The target is a sugar-phosphate isomerase of the RpiB/LacA/LacB family, from an unclassified Spiroplasma.

Target sequence: MKIAIGALNVSKEYYEELVKFIEKELKLTVSSKFVDENIVKVNKKINSLLENKFVDLAVMIEPFGIASFMIGSKNKNVICAPACDELTAKMTKRHNNSNLLIIASAITGLEMAKQISKNFLTTPYDGGRHQVRVDMLKSLLEGE

Starting binder: GLSEIIKKFSLKELRDIILYLQEVQKENGFDPLLTEEELEAVKKSDDIKKIQPLFKVVVARLFRQ

Folding the sequences together gives this model.
């Protein structure tokens, strides 16, 4: 399984902690890592890797999530996971085979992001990933 | 809400996102998200208060609410 992780520069420290967790605790190899100041550029790179099947799953980290969701939702073969904030959660239709997880670093605490990432990256495609994400989103929205 | 989140973006970020999504729609043969006049305003305005409402229009049309 090949994984890409991208982040906006302002979320770099959060990104670094999450990559460390994925590689050290989950024992997964992150094959592609991008940090950029331009939200369009980093999302184009991540979306291209997914579109061309160079990676199986991707995680995108930025403060609010909505920009990455807008960009990803209109790219071929990019299927966004339900987002962790109320706005993007209302816009997201459920997908059993999501391949892009978007984490809003200004809204979602790092420990919750670790749990969401673990569930996204380690759960089989055919139902478990999609179901657990819905439950986590409801919990996050109620906690807000 | 959406209005509060949009205020957190820079002018450059709003412009870059809008222009990219408009191009994606054209490349895929879909209807444009903005009219030509609206798109020119996005390209040329230095006033973020003129672009923020257009970003909201883009969101609404992108997801068809």
């Amino acid at each position: 399984m090949k994984i890409a992780i991208g982040a906006l520069n302002v979320s770099k420290e959060y990104y670094e902690e999450l990559v460390k967790f994925i590689e050290k605790e989950l024992k997964l190899t992150v094959s592609s890592k991008f940090v950029d100041e331009n939200i369009v550029k980093v999302n184009k790179k991540i979306n291209s890797l997914l579109e061309n099947k160079f990676v199986d799953l991707a995680v995108m980290i930025e403060p609010f999530g909505i920009a990455s969701f807008m960009i990803g939702s209109k790219n071929k073969n990019v299927i966004c996971a339900p987002a962790c904030d109320e706005l993007t959660a209302k816009m997201t239709k459920r997908h059993n085979n999501s391949n892009l997880l978007i984490i809003a670093s200004a809204i979602t605490g790092l420990e919750m992001a670790k749990q969401i990432s673990k569930n996204f990256l380690t759960t089989p495609y055919d139902g478990g990933r999609h179901q657990v994400r819905v439950d986590m989103l409801k919990s996050l929205l109620e906690g807000e | 809400g959406l209005s509060e989140i949009i205020k957190k973006f820079s002018l450059k970020e709003l412009r870059d996102i809008i222009l990219y999504l408009q191009e994606v729609q054209k490349e895929n043969g879909f209807d444009p998200l903005l009219t030509e006049e609206e798109l020119e305003a996005v390209k040329k305005s230095d006033d973020i208060k003129k672009i923020q409402p257009l970003f909201k229009v883009v969101v609404a049309r992108l997801f068809r609410q």

Every structure and outcome here is a computed prediction, and none is a laboratory measurement.

## Mutant 1: N28R

The binder's Asn28, in helix 2, only grazes the target's Lys74. Arginine in its place is predicted to be helpful, and this mutant becomes the working design. Arg28 forms a salt bridge with the target's Glu51 and rests against Lys76. The long, positive side chain probably reaches partners that asparagine cannot.

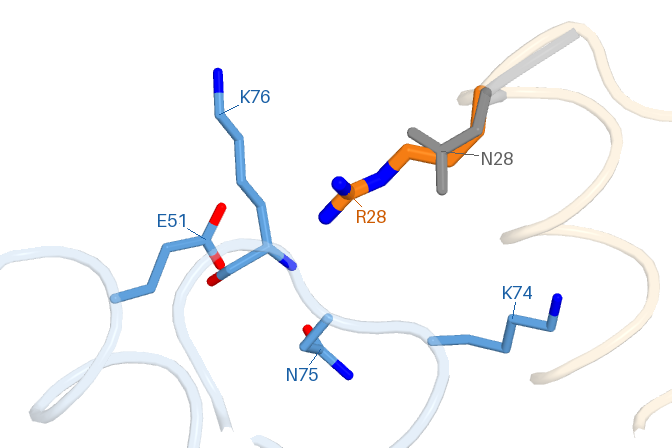
N28R near the target's Glu51, Lys74 and Lys76, with the old side chain gray, the new one orange and target residues blue. Throughout, dashed lines are the polar contacts of just the one model drawn; the discussion ignores those that don't recur across predictions.

## Mutant 2: L62F

Leu62, in the binder's helix 4, lies against the target's Met70 and Lys74. The swap is predicted to be harmless but brings no gain, so leucine stays. Phenylalanine touches the same two residues, while the binder's Leu21 picks up target Ile71 and its Gln25 hydrogen-bonds to target Lys74. The site seems to accept either hydrophobic shape.

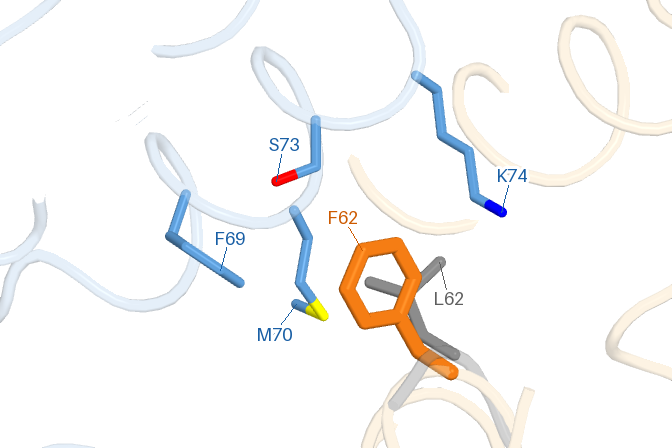
L62F beside the target's Phe69, Met70, Ser73 and Lys74, with the old binder laid onto the new pose.

## Mutant 3: K8R+Q25S+Q65V

The binder's Lys8, in helix 1, leans on the target's Phe64, while its Gln25 in helix 2 and terminal Gln65 just brush target Lys74. Together the swaps are expected to hurt badly and are dropped. The binder no longer settles reliably on the target, and the damage cannot be assigned to any one swap.

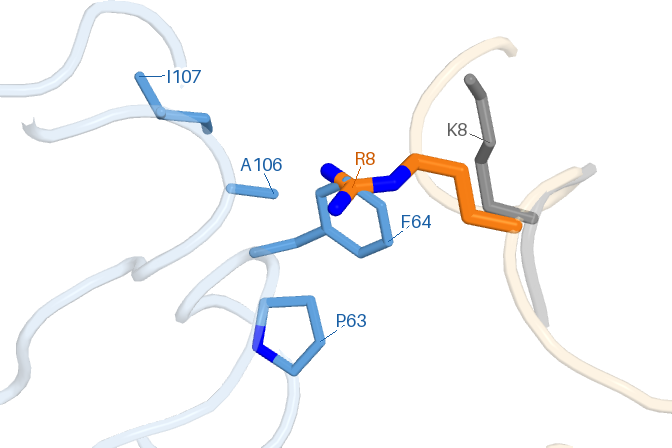
K8R near the target's Pro63 and Phe64, shown on the earlier design's pose.

## Mutant 4: F63M

In the working design, Phe63 of helix 4 sits against the target's Phe69, Met70 and Met91. Methionine is predicted to be harmful here and is not kept. It holds no consistent contact with the target, which suggests that a flexible chain fills this hydrophobic patch less well than a flat, rigid ring.

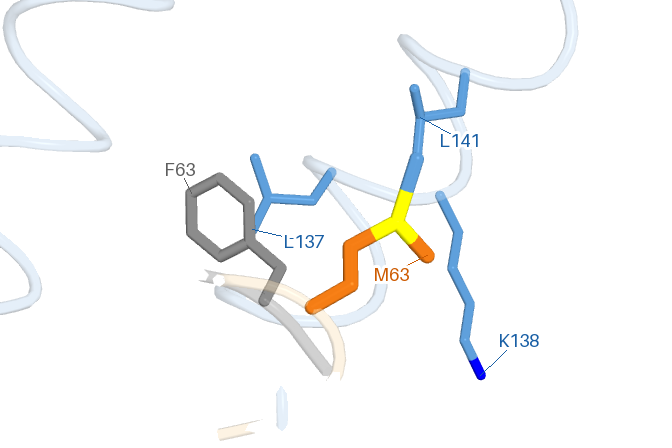
F63M with the target's Leu137, Lys138 and Leu141, the old binder laid onto the new pose.

## Mutant 5: L2Q

Leu2, at the start of the binder's helix 1, makes only glancing contact with the target's Leu87. The swap is expected to hurt severely, so leucine remains. No dependable bound arrangement emerges. A polar amide may be unwelcome beside a hydrophobic surface, though so light a contact does not explain so large a loss.

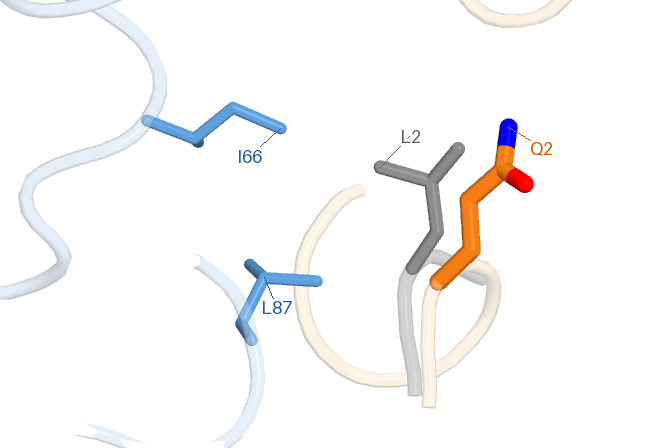
L2Q near the target's Ile66 and Leu87, shown on the earlier design's pose.

## Mutant 6: R28K

The binder's Arg28 pairs with the target's Glu51 and lies along Lys76. Lysine is predicted to be very harmful, and arginine is retained. The binder's placement becomes uncertain even though the charge is unchanged. Arginine's extra reach, or the several hydrogen bonds its guanidinium group can donate, may be what matters.

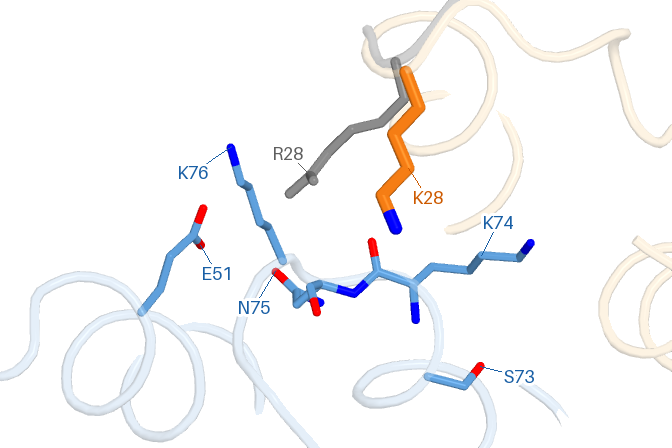
R28K near the target's Glu51, Lys74 and Lys76, shown on the earlier design's pose.

## Mutant 7: K12Q

Lys12, early in the binder's helix 2, scarcely meets the target's Asn38. Glutamine there is expected to hurt a great deal and is set aside. The mutant has no trustworthy position on the target. It loses a positive charge, but the contacts offer no explanation for the result.

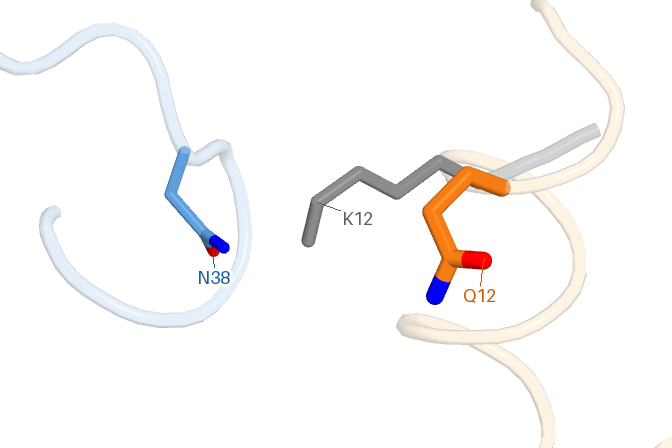
K12Q near the target's Asn38, shown on the earlier design's pose.

## Mutant 8: Q25D

The binder's Gln25 sits at the edge of contact with the target's Lys74. Aspartate is expected to help, and it joins Arg28 in the working design. Asp25 both packs against that lysine and forms a salt bridge with it, and the binder's Leu21 now reaches it too. A negative charge probably holds the lysine where neighboring binder side chains can press on its hydrocarbon stem.

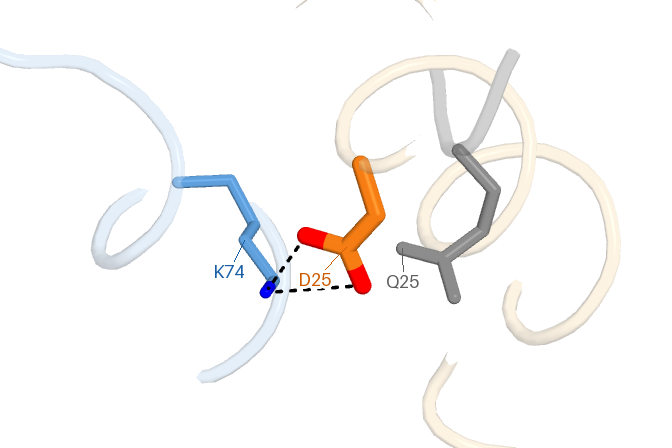
Q25D beside the target's Lys74.

## Mutant 9: L33E+F63W+Q65Y

The binder's loop residue Leu33 skims the target's Lys74, its Phe63 now lies against target Leu137, and its Gln65 has no lasting contact. The combination is predicted to be strongly harmful and is discarded.

Glu33 makes a salt bridge to target Lys74, Trp63 meets target Leu87 and Met91, and Tyr65 finds no regular partner. The binder's Leu21 and Val58 also gain target Ile71 and Met70, respectively, so added contacts do not guarantee a better design. Tryptophan may be too bulky, but no swap is isolated.

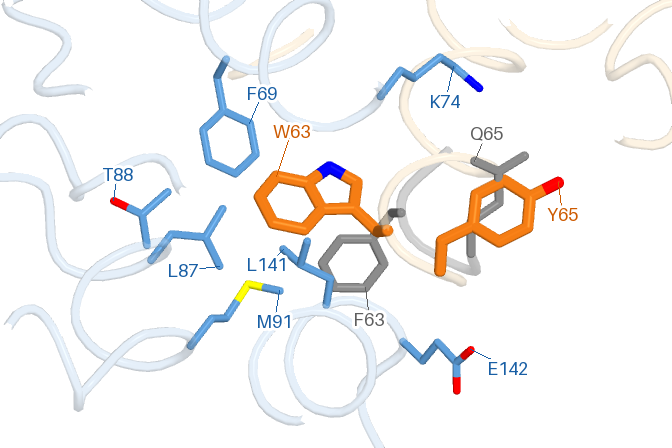
F63W and Q65Y near the target's Phe69, Lys74, Leu87 and Met91, with the old binder laid onto the new pose.

## Mutant 10: G1S+V24A+L62F

The binder's Gly1 lightly touches the target's Gly143, its Val24 in helix 2 rests on target Lys74, and its Leu62 covers target Met70 and Lys74. This set is predicted to be helpful, and all three swaps enter the working design.

Ser1 has no stable contact, Ala24 still meets target Lys74, and Phe62 spreads across target Phe69, Met70, Ser73 and Lys74. The binder's Tyr20 also gains a hydrogen bond to target Asn75, and its Leu21 reaches target Ile71. The smaller alanine may let helix 2 sit closer, though the credit cannot be divided from this mutant alone.

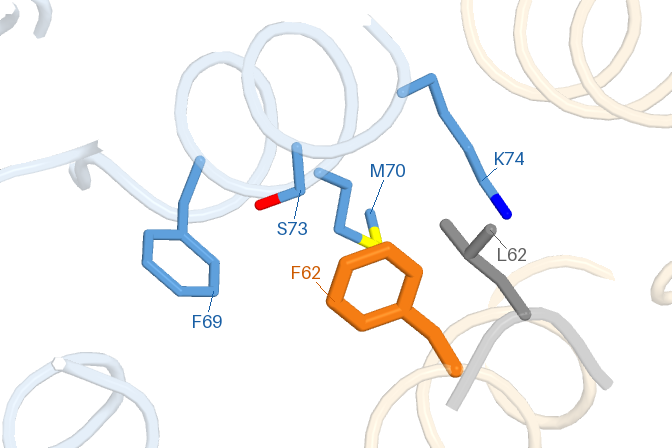
L62F against the target's Phe69, Met70, Ser73 and Lys74.

## Mutant 11: F62L

This swap returns leucine to binder position 62, where phenylalanine spans the target's Phe69, Met70, Ser73 and Lys74. It is predicted to be neutral, and the working design keeps Phe62. Leucine touches only target Met70, and the binder's Leu21 and Phe63 lose target Ile71 and Ile66, respectively. The ring's wider footprint evidently counts for little, so the previous gain likely comes from G1S, V24A or both.

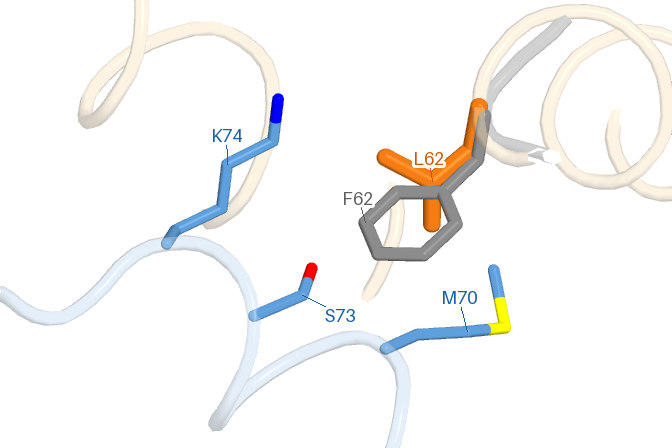
F62L by the target's Met70, Ser73 and Lys74, with the old binder laid onto the new pose.

## Mutant 12: L33Y

The binder's Leu33 makes only marginal contact with the target's Lys74. Tyrosine is expected neither to help nor to hurt, and is not adopted. Tyr33 lies against that lysine and hydrogen-bonds to it, and the binder's Tyr20 and Phe63 gain target Lys74 and Met70, respectively. However, binder Arg28 loses a hydrogen bond to the lysine's backbone, and binder Leu21 leaves target Ile71. The gains and losses may simply cancel.

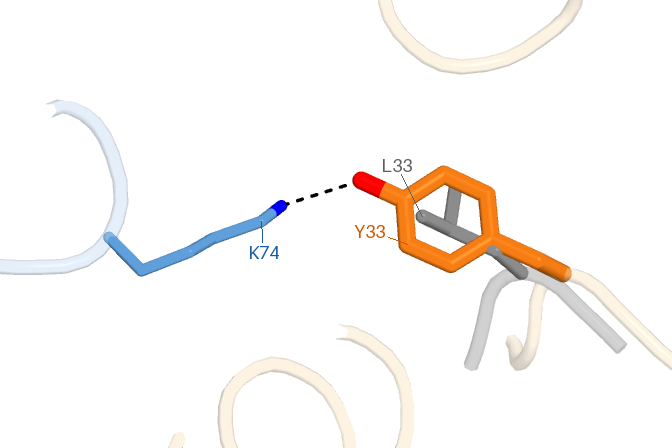
L33Y beside the target's Lys74.

## Mutant 13: I5N

Ile5, in the binder's helix 1, packs against Phe64 in a target loop. Asparagine is predicted to be harmful and goes no further. It still touches that ring, but the binder's Asp16 loses its hydrogen bond to target Asn38, and its Phe63 loses target Met91. With no methyl group to offer, the amide is probably a poorer partner for an aromatic face.

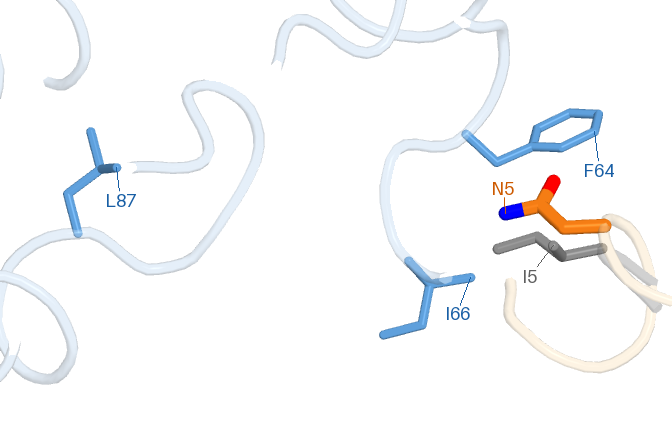
I5N near the target's Phe64, Ile66 and Leu87.

## Mutant 14: I5F

The same binder residue, Ile5 against the target's Phe64, now becomes phenylalanine. This swap is expected to hurt considerably, so isoleucine stays. The ring contacts both Phe64 and Ile66 of the target, yet the binder's Tyr20 loses its hydrogen bond to target Asn75. The added bulk may shift the binder enough to disturb the other end of the interface.

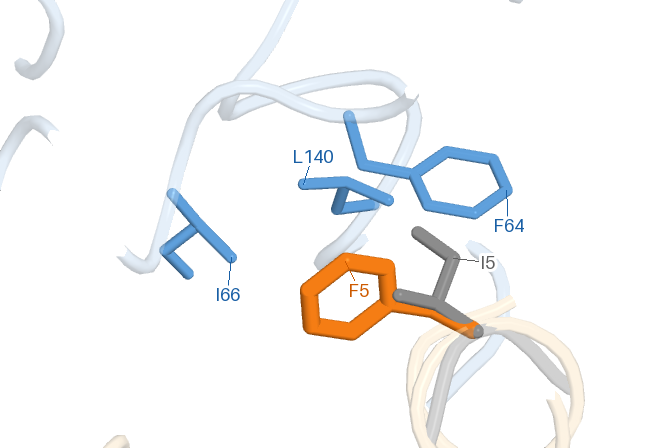
I5F near the target's Phe64, Ile66 and Leu140, with the old binder laid onto the new pose.

## Mutant 15: L21F+F62P+F63L

The binder's Leu21 rests on the target's Met70, Ile71 and Lys74. Its Phe62 covers target Phe69, Met70, Ser73 and Lys74, and its Phe63 meets target Ile66, Phe69 and Met91. Changing all three is predicted to be highly harmful, and none is carried forward. No convincing complex forms. Proline could break helix 4 and the other swaps reshape the central hydrophobic contact, but their effects cannot be separated.

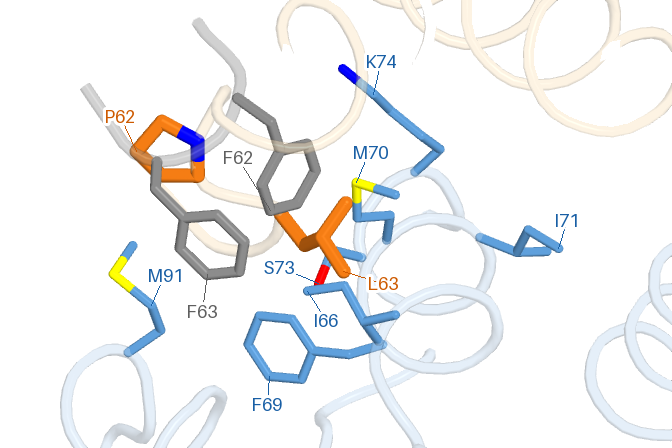
F62P and F63L near the target's Ile66, Phe69, Met70 and Lys74, shown on the earlier design's pose.

## Mutant 16: D25Q

The binder's Asp25, packed and salt-bridged against the target's Lys74, reverts to glutamine. The reversal is expected to hurt, and aspartate is kept. Gln25 still touches the lysine and hydrogen-bonds to it, but the binder's Leu21 loses target Ile71 and Lys74. This agrees with mutant 8 and suggests that a neutral hydrogen bond cannot replace the charge pair.

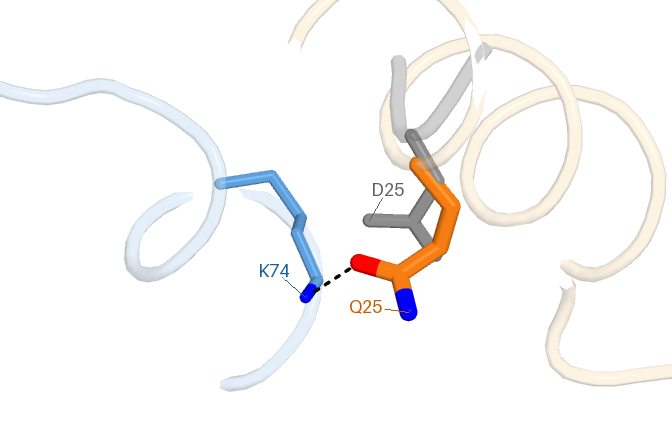
D25Q beside the target's Lys74.

## Mutant 17: Y20L

Tyr20, in the binder's helix 2, lies across the target's Val40, Lys44 and Ile71 and hydrogen-bonds to Asn75. Leucine is predicted to be very harmful and is rejected. It keeps all three packing partners but has no hydroxyl for the hydrogen bond. The binder's Asp16 also loses its bond to target Asn38, and its Phe63 loses target Met91. Tyrosine probably anchors helix 2 through both its ring and its polar tip.

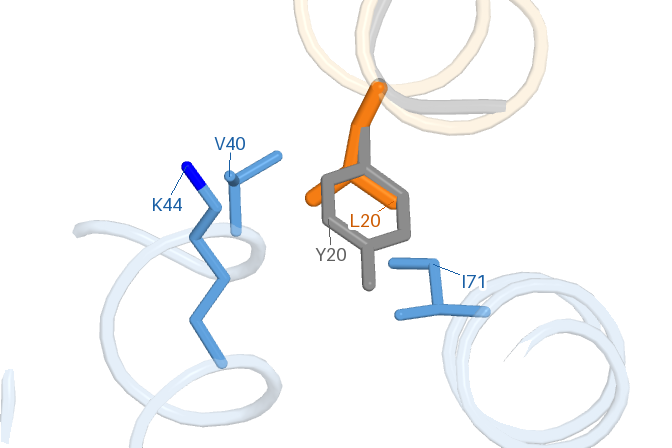
Y20L against the target's Val40, Lys44 and Ile71, with the old binder laid onto the new pose.

## Mutant 18: I5T

The binder's Ile5, resting on the target's Phe64, is swapped for threonine. The change is expected to help and becomes part of the working design. Thr5 keeps that contact while the binder's Phe63 loses target Met91, so the contacts do not explain the gain. Unlike asparagine or phenylalanine, threonine shares isoleucine's branching next to the backbone, and a smaller version of that shape may fit best.

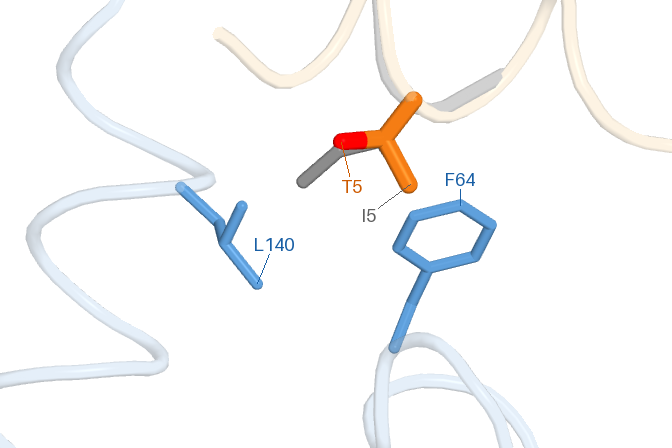
I5T near the target's Phe64 and Leu140, with the old binder laid onto the new pose.

## Mutant 19: L2K+Y20W+F62L

The binder's Leu2 now packs against the target's Leu141 and Glu144, with a backbone-to-backbone hydrogen bond to Leu140. Its Tyr20 covers target Val40, Lys44 and Ile71 and bonds to Asn75, while its Phe62 spans target Phe69, Met70, Ser73 and Lys74. These swaps are expected to hurt greatly, and the working design stands. The binder finds no reliable seat on the target. F62L was harmless alone in mutant 11, which points toward L2K, Y20W or both.

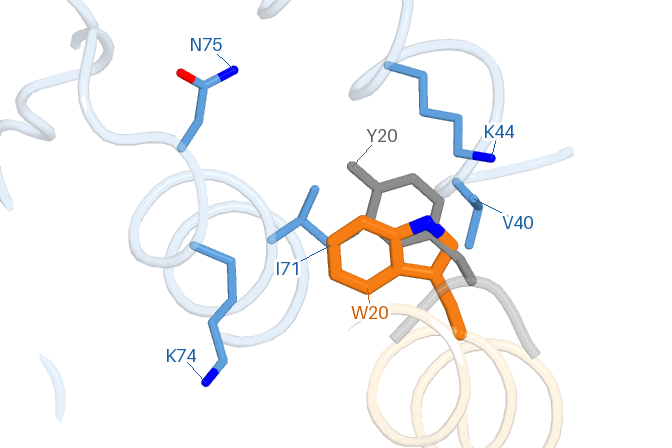
Y20W near the target's Val40, Lys44, Ile71, Lys74 and Asn75.

## The resulting design

The best design overall is mutant 18, which carries G1S+I5T+V24A+Q25D+N28R+L62F. It is predicted to be far better than the starting binder, and its interface is modelled with confidence.

Final binder: SLSETIKKFSLKELRDIILYLQEADKERGFDPLLTEEELEAVKKSDDIKKIQPLFKVVVARFFRQ

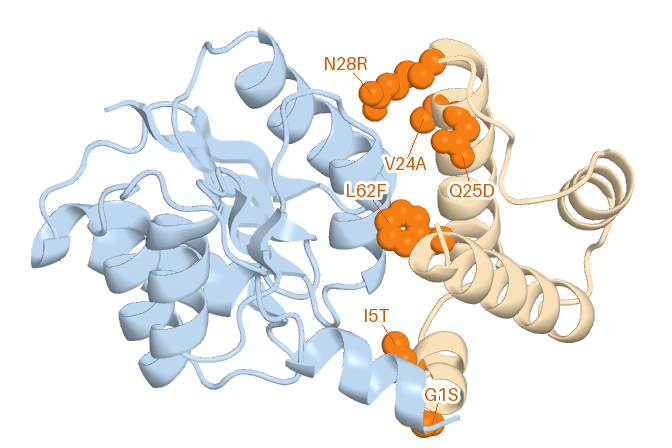
The whole final complex, with the target pale blue, the binder pale orange and the side chains that differ from the start as orange spheres.

## What the target wants

The predictions favor hydrophobic cover over the target's Ile66, Phe69, Met70 and Ile71, supplied by the binder's Leu21, Phe55, Val59, Phe62 and Phe63. Position 62 accepts leucine or phenylalanine, while position 63 prefers phenylalanine to methionine.

Along the binder's helix 2, they favor specific polar partners: Tyr20 bonded to target Asn75, Asp25 paired with target Lys74, and Arg28 against target Lys76 and the backbone of Lys74. Alanine suits binder position 24, though its benefit is not separated from that of Ser1.

In the binder's helix 1, they favor a small, branched side chain at position 5 against target Phe64, with threonine the best of those tried. Leu2, which lies against the target's C-terminal residues, is worth keeping, as is Lys12 despite its sparse contacts.

The predictions argue against asparagine or phenylalanine at binder position 5, leucine at 20, lysine at 28, and glutamine at 2, 12 or 25. They also give no reason to add contacts for their own sake: larger rings at 5, 33 and 62 each touch more of the target, yet none improves the design on its own.